The target was holo-[acyl-carrier-protein] synthase from Halarsenatibacteraceae, an enzyme that attaches phosphopantetheine to acyl carrier protein. The site was a mostly helical surface with adjoining loops, mixing charged and hydrophobic side chains.

Target sequence: MIIGHGVDIVEIARVENILNRFPDRFMSRVFTEEEKKYCRNQVVPAESFSARLAAKEAVYKALSPEIDILYWQEIEVVCFPEQIGIPKLKLRGETENLEKRLGIKNWHLSLSHEREYAAASVIAEGGD

The starting binder was a 125-residue nanobody: QVQLVESGGGSVQAGGSLRLSCAASGQDLFGMIAGWFRQAPGKEREGVAALNTLYGTTYYADSVKGRFTVSLDNAKNTVYLQMNSLKPEDTALYYCAAHRGSIEAFLYRQRSNYWGQGTQVTVSA

In silico complex, binder last:
């Protein structure tokens, strides 16, 4: 059963500008340590950061209107070495509590980027 | 914790201008939605203007679009509302607010983590 879905599109140049103007605050408030490590090692870090920002926004939309507060770091995009190119979602804290209350069993995440934009699509799936 | 202090309210004749200020302290507004609500006597509180502090994008209620401008001074950690071409219908108690969430939750569901005490704006005919 589909419980929610969300999509978000982020302009990479805008994220790049934020990274240049507010590197410490942006990094420390939005991304987990693991996300920072992964994105910094990519050929174009701004693309990877933009995709994660879009993913966090997409999750927030998929949980609306039940979710009230977007806790950036409670929504983590995880990339495992054994599954290169297959990102997964890990939720923590209050966002994880809401996930459980809604009966969400699986998340389906797809990330894409093209020159100017990064996009994320998520589907929250419950039982059945 | 963020504390919000409004200033700049007062009385003005129709057609006039006022600038409201909202100084934030405790933590800065980075990454938050910040903006303004108003409540006229006997009416429900309504969203007026909002700024996404991360992206710099702005949003306005239809009733104030083209007349009001919201902005942020990052160095002073202060949100402004420039109100031009004021009408008697703009008379209200104006609140500054900041929220760790979406623009939709802020404007349409009026969700905010932090609220100011309000500043009165009175527009006489």
């Amino acid at each position: 059963m589909i419980i929610g879905h969300g999509v978000d599109i982020v302009e990479i140049a805008r994220v790049e500008n934020i990274l240049n103007r507010f590197p410490d605050r942006f990094m420390s408030r939005v991304f987990t340590e693991e996300e920072k490590k992964y994105c910094r090692n990519q050929v174009v870090p701004a693309e990877s950061f933009s995709a994660r920002l879009a993913a966090k926004e997409a999750v927030y939309k998929a949980l609306s209107p039940e979710i009230d507060i977007l806790y950036w770091q409670e929504i983590e995009v995880v990339c495992f070495p054994e599954q290169i190119g297959i990102p997964k979602l890990k939720l923590r804290g209050e966002t994880e509590n809401l996930e459980k209350r809604l009966g969400i069993k699986n998340w389906h995440l797809s990330l894409s980027h093209e020159r100017e934009y990064a996009a994320a699509s998520v589907i929250a799936e419950g039982g059945d | 914790q963020v504390q919000l202090v409004e200033s700049g309210g007062g009385s003005v004749q129709a057609g006039g201008s006022l600038r409201l200020s909202c100084a934030a302290s405790g933590q800065d507004l980075f990454g938050m939605i910040a903006g303004w609500f108003r409540q006229a006597p006997g009416k429900e509180r309504e969203g007026v203007a909002a700024l996404n502090t991360l992206y710099g994008t702005t949003y306005y209620a239809d009733s104030v679009k083209g007349r009001f401008t919201v902005s942020l001074d990052n160095a002073k950690n202060t949100v402004y509302l420039q109100m031009n071409s004021l009408k008697p219908e703009d008379t209200a108690l104006y609140y500054c607010a900041a929220h760790r969430g979406s623009i939709e939750a802020f404007l349409y569901r009026q969700r905010s983590n932090y609220w100011g005490q309000g500043t009165q704006v009175t527009v006489s005919a």

Numbering runs sequentially along each chain, without an antibody scheme. All structures were model-generated, and effects on binding were predicted from them rather than measured. Each step applied swaps to the reference, the best design so far, and was compared with it. Swapped residues are the binder's, and the partners they touched are the target's.

## Step 1: D28E, N113F

In CDR1, Asp28 formed salt bridges with Arg25 and Arg29; in CDR3, Asn113 grazed Ile69. Swapping in D28E and N113F gave a weaker predicted binder. No reliable pose emerged. Glutamate keeps the charge but reaches farther, which may have suited the arginines less well.

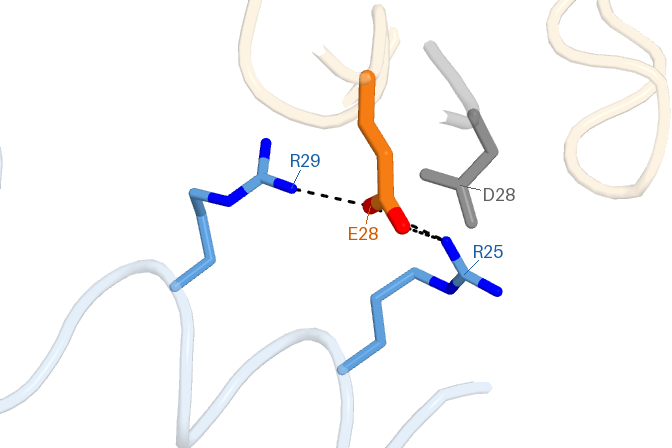
D28E beside target Arg25 and Arg29, with the old side chain gray, the new one orange and target residues blue. In every panel, a dashed line is a polar contact in that particular model; the description keeps to bonds found in a majority of the models.

## Step 2: D28L, F30Y, G101S, S102R

Asp28 paired with the arginines, and Phe30 lay against Phe22, Arg25, Phe26 and Arg29. In CDR3, Gly101 brushed Tyr60 and Asp68, while Ser102's backbone hydrogen-bonded to Tyr60. For these four swaps, predicted binding went sharply downward. The pose was uncertain, but leucine cannot form salt bridges, one plausible cost among several.

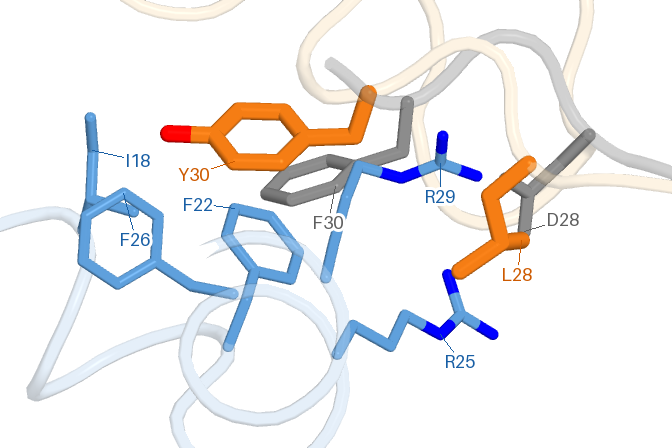
F30Y and D28L near target Phe22, Arg25, Phe26 and Arg29.

## Step 3: F30L, R111E

Phe30 occupied its aromatic and arginine patch, and CDR3's Arg111 formed a salt bridge with Asp68. With F30L and R111E, the binder was predicted to hold the target far less firmly. No dependable pose was found. Losing the ring or facing Asp68 with a like charge could each have hurt.

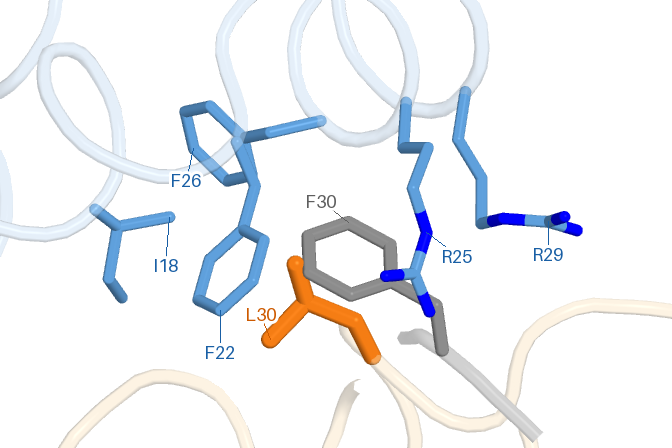
F30L near target Phe22, Arg25, Phe26 and Arg29.

## Step 4: G31L, F106K

CDR1's Gly31 only skimmed Trp72, and CDR3's Phe106 had no consistent partner. Following G31L and F106K, the modelled complex was much more stable, and became the reference.

Leu31 nestled against Phe26, Arg29 and Val30, probably filling hydrophobic space that glycine left empty. Lys106 made no steady contact in this model. The binder's Ser102 and Ile103 backbone gained hydrogen bonds to target Glu57, though its Tyr55 left target Leu53. Neither swap was tested alone.

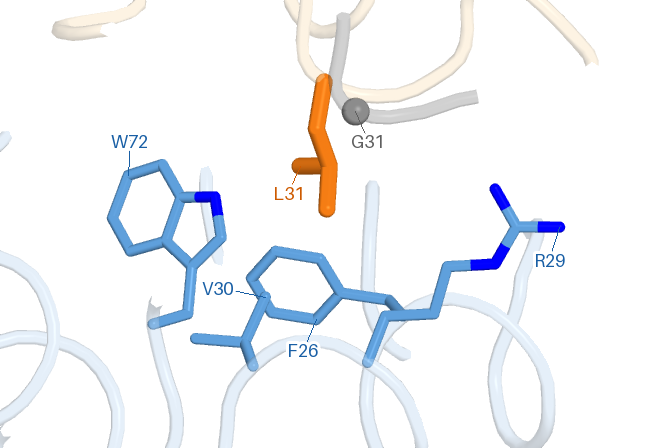
G31L among target Phe26, Arg29, Val30 and Trp72.

## Step 5: Y55A, Y114G

CDR2's Tyr55 rested on Arg14, and CDR3's Tyr114 lightly touched Ile69. The computation for Y55A with Y114G gave much weaker binding, without a trustworthy pose. Removing the rings may have cost packing on Arg14 or support for the binder's own fold.

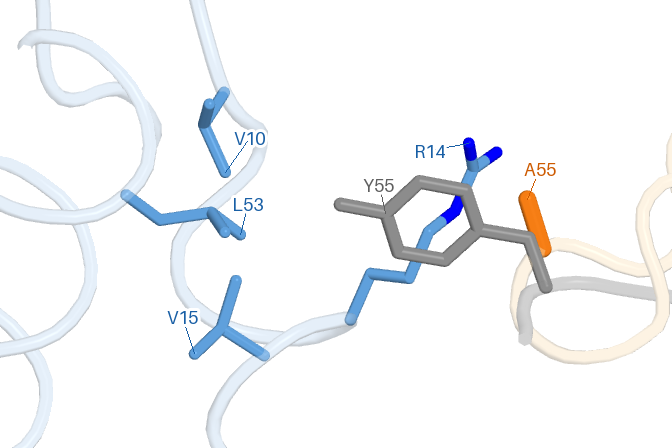
Y55A laid onto the earlier pose, near target Val10, Arg14, Val15 and Leu53.

## Step 6: H99F, R100K, I103L, L107F

Within CDR3, His99 grazed Tyr60, and Leu107 lacked a steady partner. Arg100 leaned on Ile69 and bonded backbone to backbone with Leu70. Ile103 touched Trp72, its backbone hydrogen-bonding to Glu57. These four swaps amounted to a predicted upgrade to binding and were carried forward.

The new residues kept the same contacts, while the binder's Glu104 stopped packing on target Glu57. The contacts did not explain the gain.

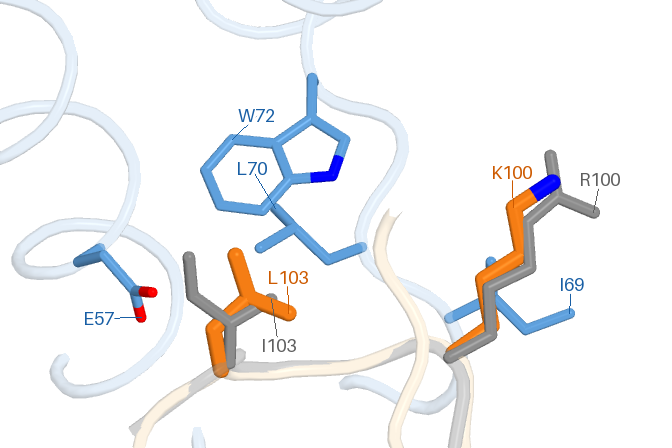
R100K and I103L with target Glu57, Ile69, Leu70 and Trp72.

## Step 7: A105E, S112N

Neither Ala105 nor Ser112, both in CDR3, had a regular partner. Swapping in A105E and S112N gave a stronger predicted binder, the new reference.

Asn112 reached Asp68, while Glu105 made no steady contact. The pose shifted: the binder's Leu31 and Leu54 gained target Trp72, and its Tyr55 regained Leu53. Other contacts lapsed, including Leu31's with target Phe26. The gain may have come from this reseating as a whole.

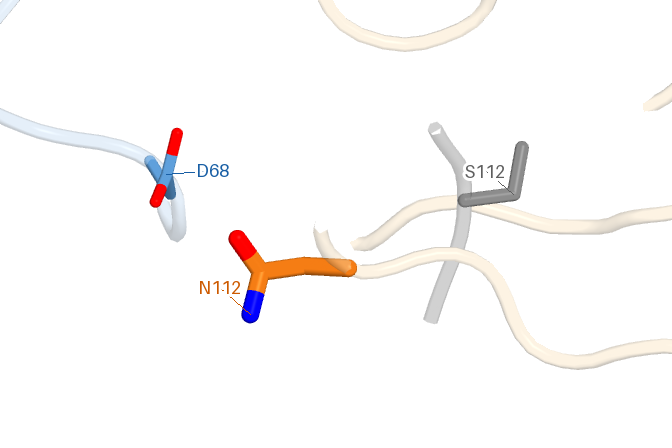
S112N beside target Asp68, with the old binder laid onto the new pose.

## Step 8: L31G, I33V, K100R, K106E

Leu31 touched Arg29, Val30 and Trp72, Ile33 had no steady partner, and Lys100 held Ile69 and Leu70. Lys106 by now lay on Tyr60 and hydrogen-bonded to Ser64 and the Ile67 backbone. Across these four swaps, predicted binding fell steeply.

Gly31 merely brushed Trp72, and Glu106 kept only Tyr60, through a hydrogen bond. Val33 and Arg100 behaved like their predecessors. The loss probably reflected missing leucine bulk and lysine's hydrogen bonds; glutamate cannot donate to a backbone carbonyl.

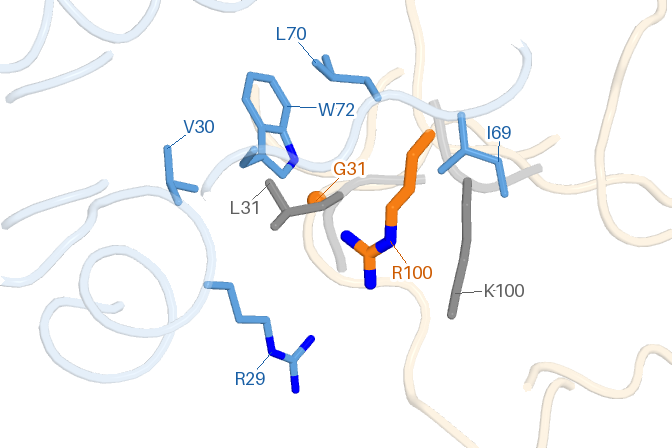
K100R and L31G with target Arg29, Val30, Ile69, Leu70 and Trp72.

## Step 9: L31Y, S102T

Leu31 sat against Arg29, Val30 and Trp72, and Ser102 hydrogen-bonded to Glu57. With L31Y and S102T, the binder's predicted hold was much looser. No pose was convincing. Tyrosine adds a ring and threonine a branch, so either might have crowded its site.

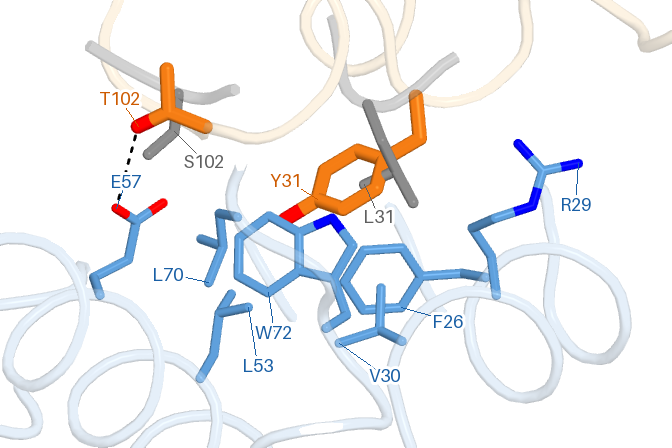
L31Y and S102T near target Arg29, Val30, Glu57 and Trp72.

## Step 10: F30Y, K100V

Phe30 contacted Phe22, Arg25, Phe26 and Arg29, while Lys100 held Ile69 and Leu70. Following F30Y and K100V, the modelled complex was far less stable.

In a shifted pose, Val100 preserved lysine's contacts, but Tyr30 lost the target's phenylalanines. Its hydroxyl may have been poorly accommodated in that hydrophobic patch.

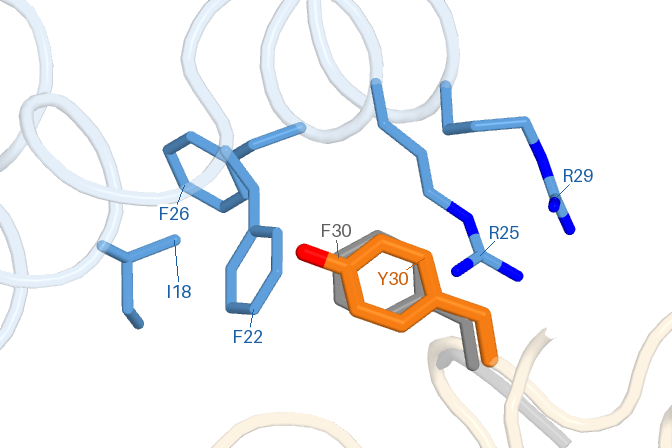
F30Y near target Phe22, Arg25, Phe26 and Arg29.

## Step 11: D28E, F30V, L31I, S102P

Asp28 paired with Arg25 and Arg29, Phe30 and Leu31 covered the neighbouring hydrophobic surface, and Ser102 bonded to Glu57. Computed binding for these four swaps was much weaker, and the pose was unresolved. Valine and isoleucine branch close to the backbone, and proline has no hydroxyl, so several anchors may have suffered together.

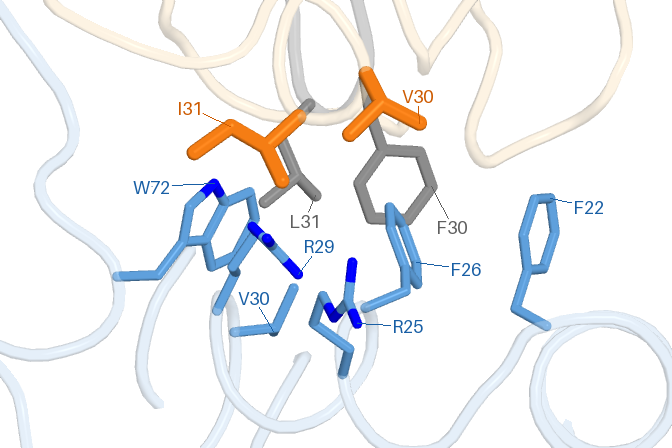
L31I and F30V near target Phe22, Phe26, Arg29, Val30 and Trp72.

## Step 12: K100N, K106Q

Lys100 held Ile69 and Leu70, while Lys106 engaged Tyr60, Ser64 and Ile67. K100N with K106Q was a large predicted downgrade to binding.

The pose moved. Asn100 hydrogen-bonded to the Leu70 backbone but lost Ile69, and Gln106 only rested on Tyr60. Shorter, neutral side chains apparently could not replace lysine's reach along this target loop.

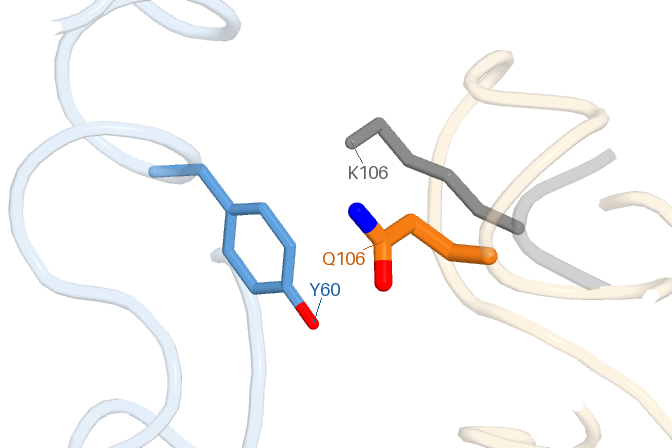
K106Q beside target Tyr60, with the old binder laid onto the new pose.

## Step 13: G101D, N112Q

Gly101 skimmed Tyr60 and Leu70, and Asn112 lay against Asp68. Swapping in G101D and N112Q gave a much weaker predicted binder with no reliable pose. Position 101 may have lacked room for a side chain, though the longer Gln112 could also have contributed.

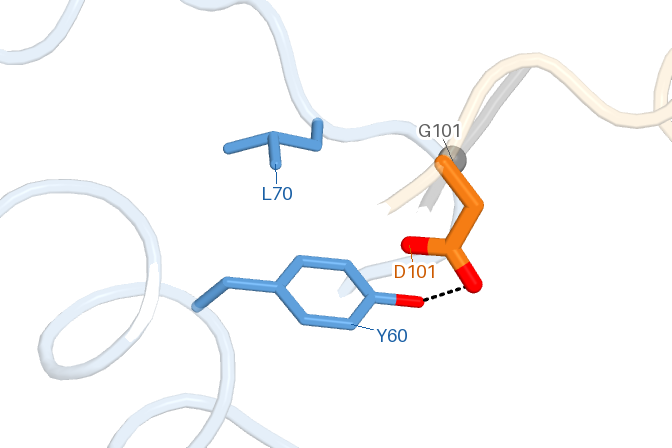
G101D near target Tyr60 and Leu70.

## Step 14: S102I, R109G, R111G, N112S

Ser102 bonded to Glu57, Arg109 grazed Pro65, Arg111 grazed Asp68, and Asn112 rested on Asp68. With these four CDR3 swaps, predicted binding dropped markedly.

Ile102 pressed against Glu57 and Trp72 without the hydrogen bond, and the other three lost steady contact. Covering a carboxylate with hydrocarbon was probably costly, and the glycines may have loosened the loop.

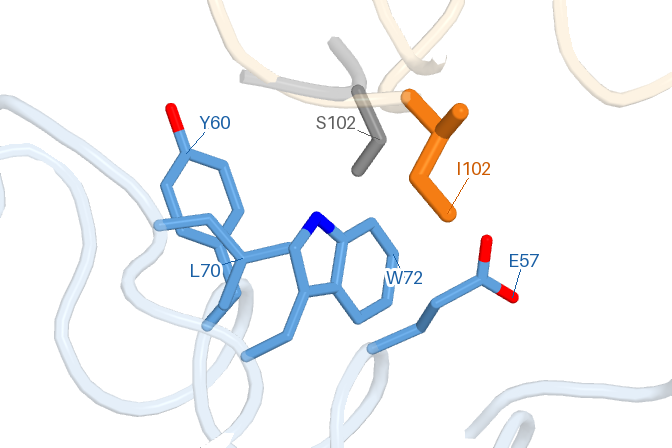
S102I among target Glu57, Tyr60, Leu70 and Trp72.

## Step 15: L54V, R109Q

CDR2's Leu54 touched Ile18, Phe26 and Trp72, while Arg109 brushed Pro65. With L54V and R109Q, the binder was predicted to hold the target less firmly.

The pose shifted, and Gln109 had no steady partner. Val54 kept Ile18 and Phe26 but lost Trp72, perhaps being too short to span them all.

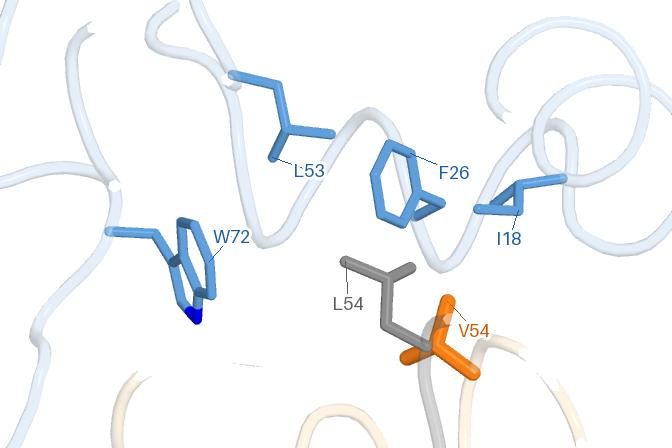
L54V among target Ile18, Phe26, Leu53 and Trp72.

## Step 16: K100F, R109M

Lys100 held Ile69 and Leu70, and Arg109 just reached Pro65. Following K100F and R109M, the modelled complex was less stable.

Phe100 retained lysine's contacts, while Met109 made no lasting ones. The pose shifted, and the binder's Leu31 and Leu54 left target Trp72, which may account for the decline.

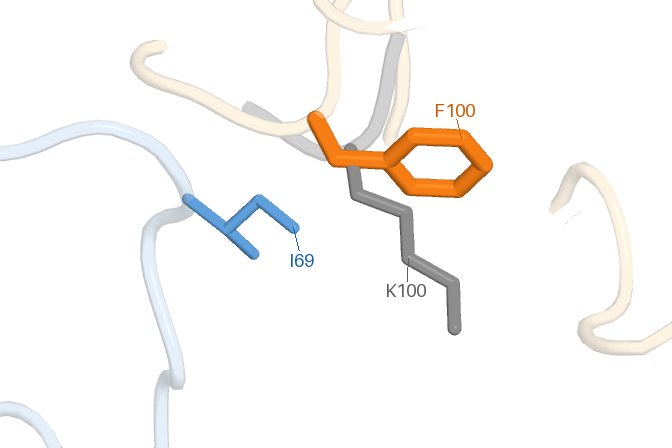
K100F beside target Ile69.

## Step 17: F99W, S102N

Phe99 by now rested on Asp68, and Ser102 hydrogen-bonded to Glu57. The computation for F99W with S102N gave much weaker binding.

Trp99 had no steady partner, and Asn102 lay on Tyr60 instead of bonding to Glu57. The binder's Tyr55 also lost its hydrogen bond to that glutamate. Polarity alone seemingly could not replace serine's compact hydroxyl.

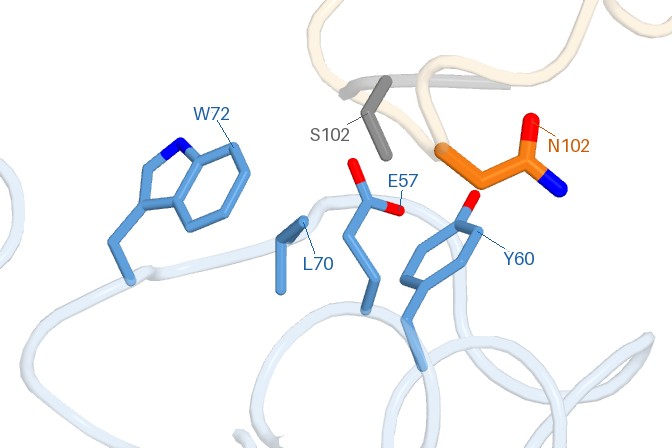
S102N among target Glu57, Tyr60, Leu70 and Trp72.

## What the predictions favored

The overall best design came from step 7 and carried G31L, H99F, R100K, I103L, A105E, F106K, L107F and S112N. Its interface was confidently modelled, and its predicted binding was far stronger than the start's.

Final sequence: QVQLVESGGGSVQAGGSLRLSCAASGQDLFLMIAGWFRQAPGKEREGVAALNTLYGTTYYADSVKGRFTVSLDNAKNTVYLQMNSLKPEDTALYYCAAFKGSLEEKFYRQRNNYWGQGTQVTVSA

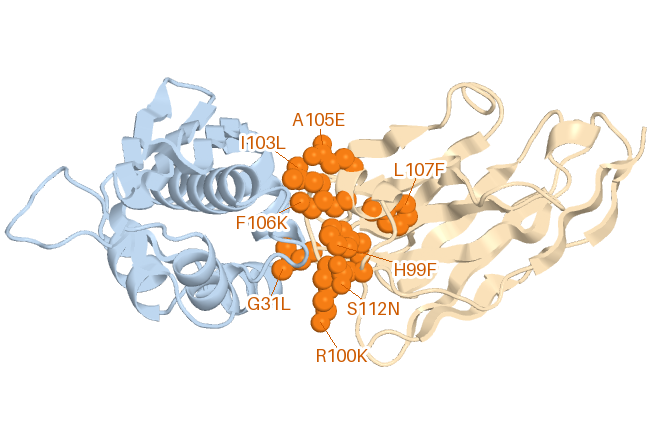
The final complex, with the target pale blue, the binder pale orange and side chains that differ from the start as orange spheres.

Because swaps always came in groups, single-position preferences remained inferences. The predictions favored a hydrophobic cluster of binder Phe30, Leu31 and Leu54 over target Ile18, Phe22, Phe26, Val30 and Trp72. Beside it, a short acid at binder position 28 suited target Arg25 and Arg29, and an aromatic donor at 55 lay along Arg14 and bonded to Glu57.

In CDR3, they favored glycine at 101, a small hydroxyl at 102 for target Glu57, and a long, positive donor at 106 for target Ser64 and the Ile67 backbone. The binder's Phe99 and Asn112 rested on target Asp68, and its Leu103 on Tyr60 and Lys61. Position 100 bonded to target Leu70 through its backbone with several side chains, though the best design had lysine.

The changes to avoid, on these predictions, were replacing the binder's Phe30 or Ser102 even with close relatives, departing from leucine at 31, trimming 54 or 55, adding a side chain at 101, and removing the charge at 28 or 106.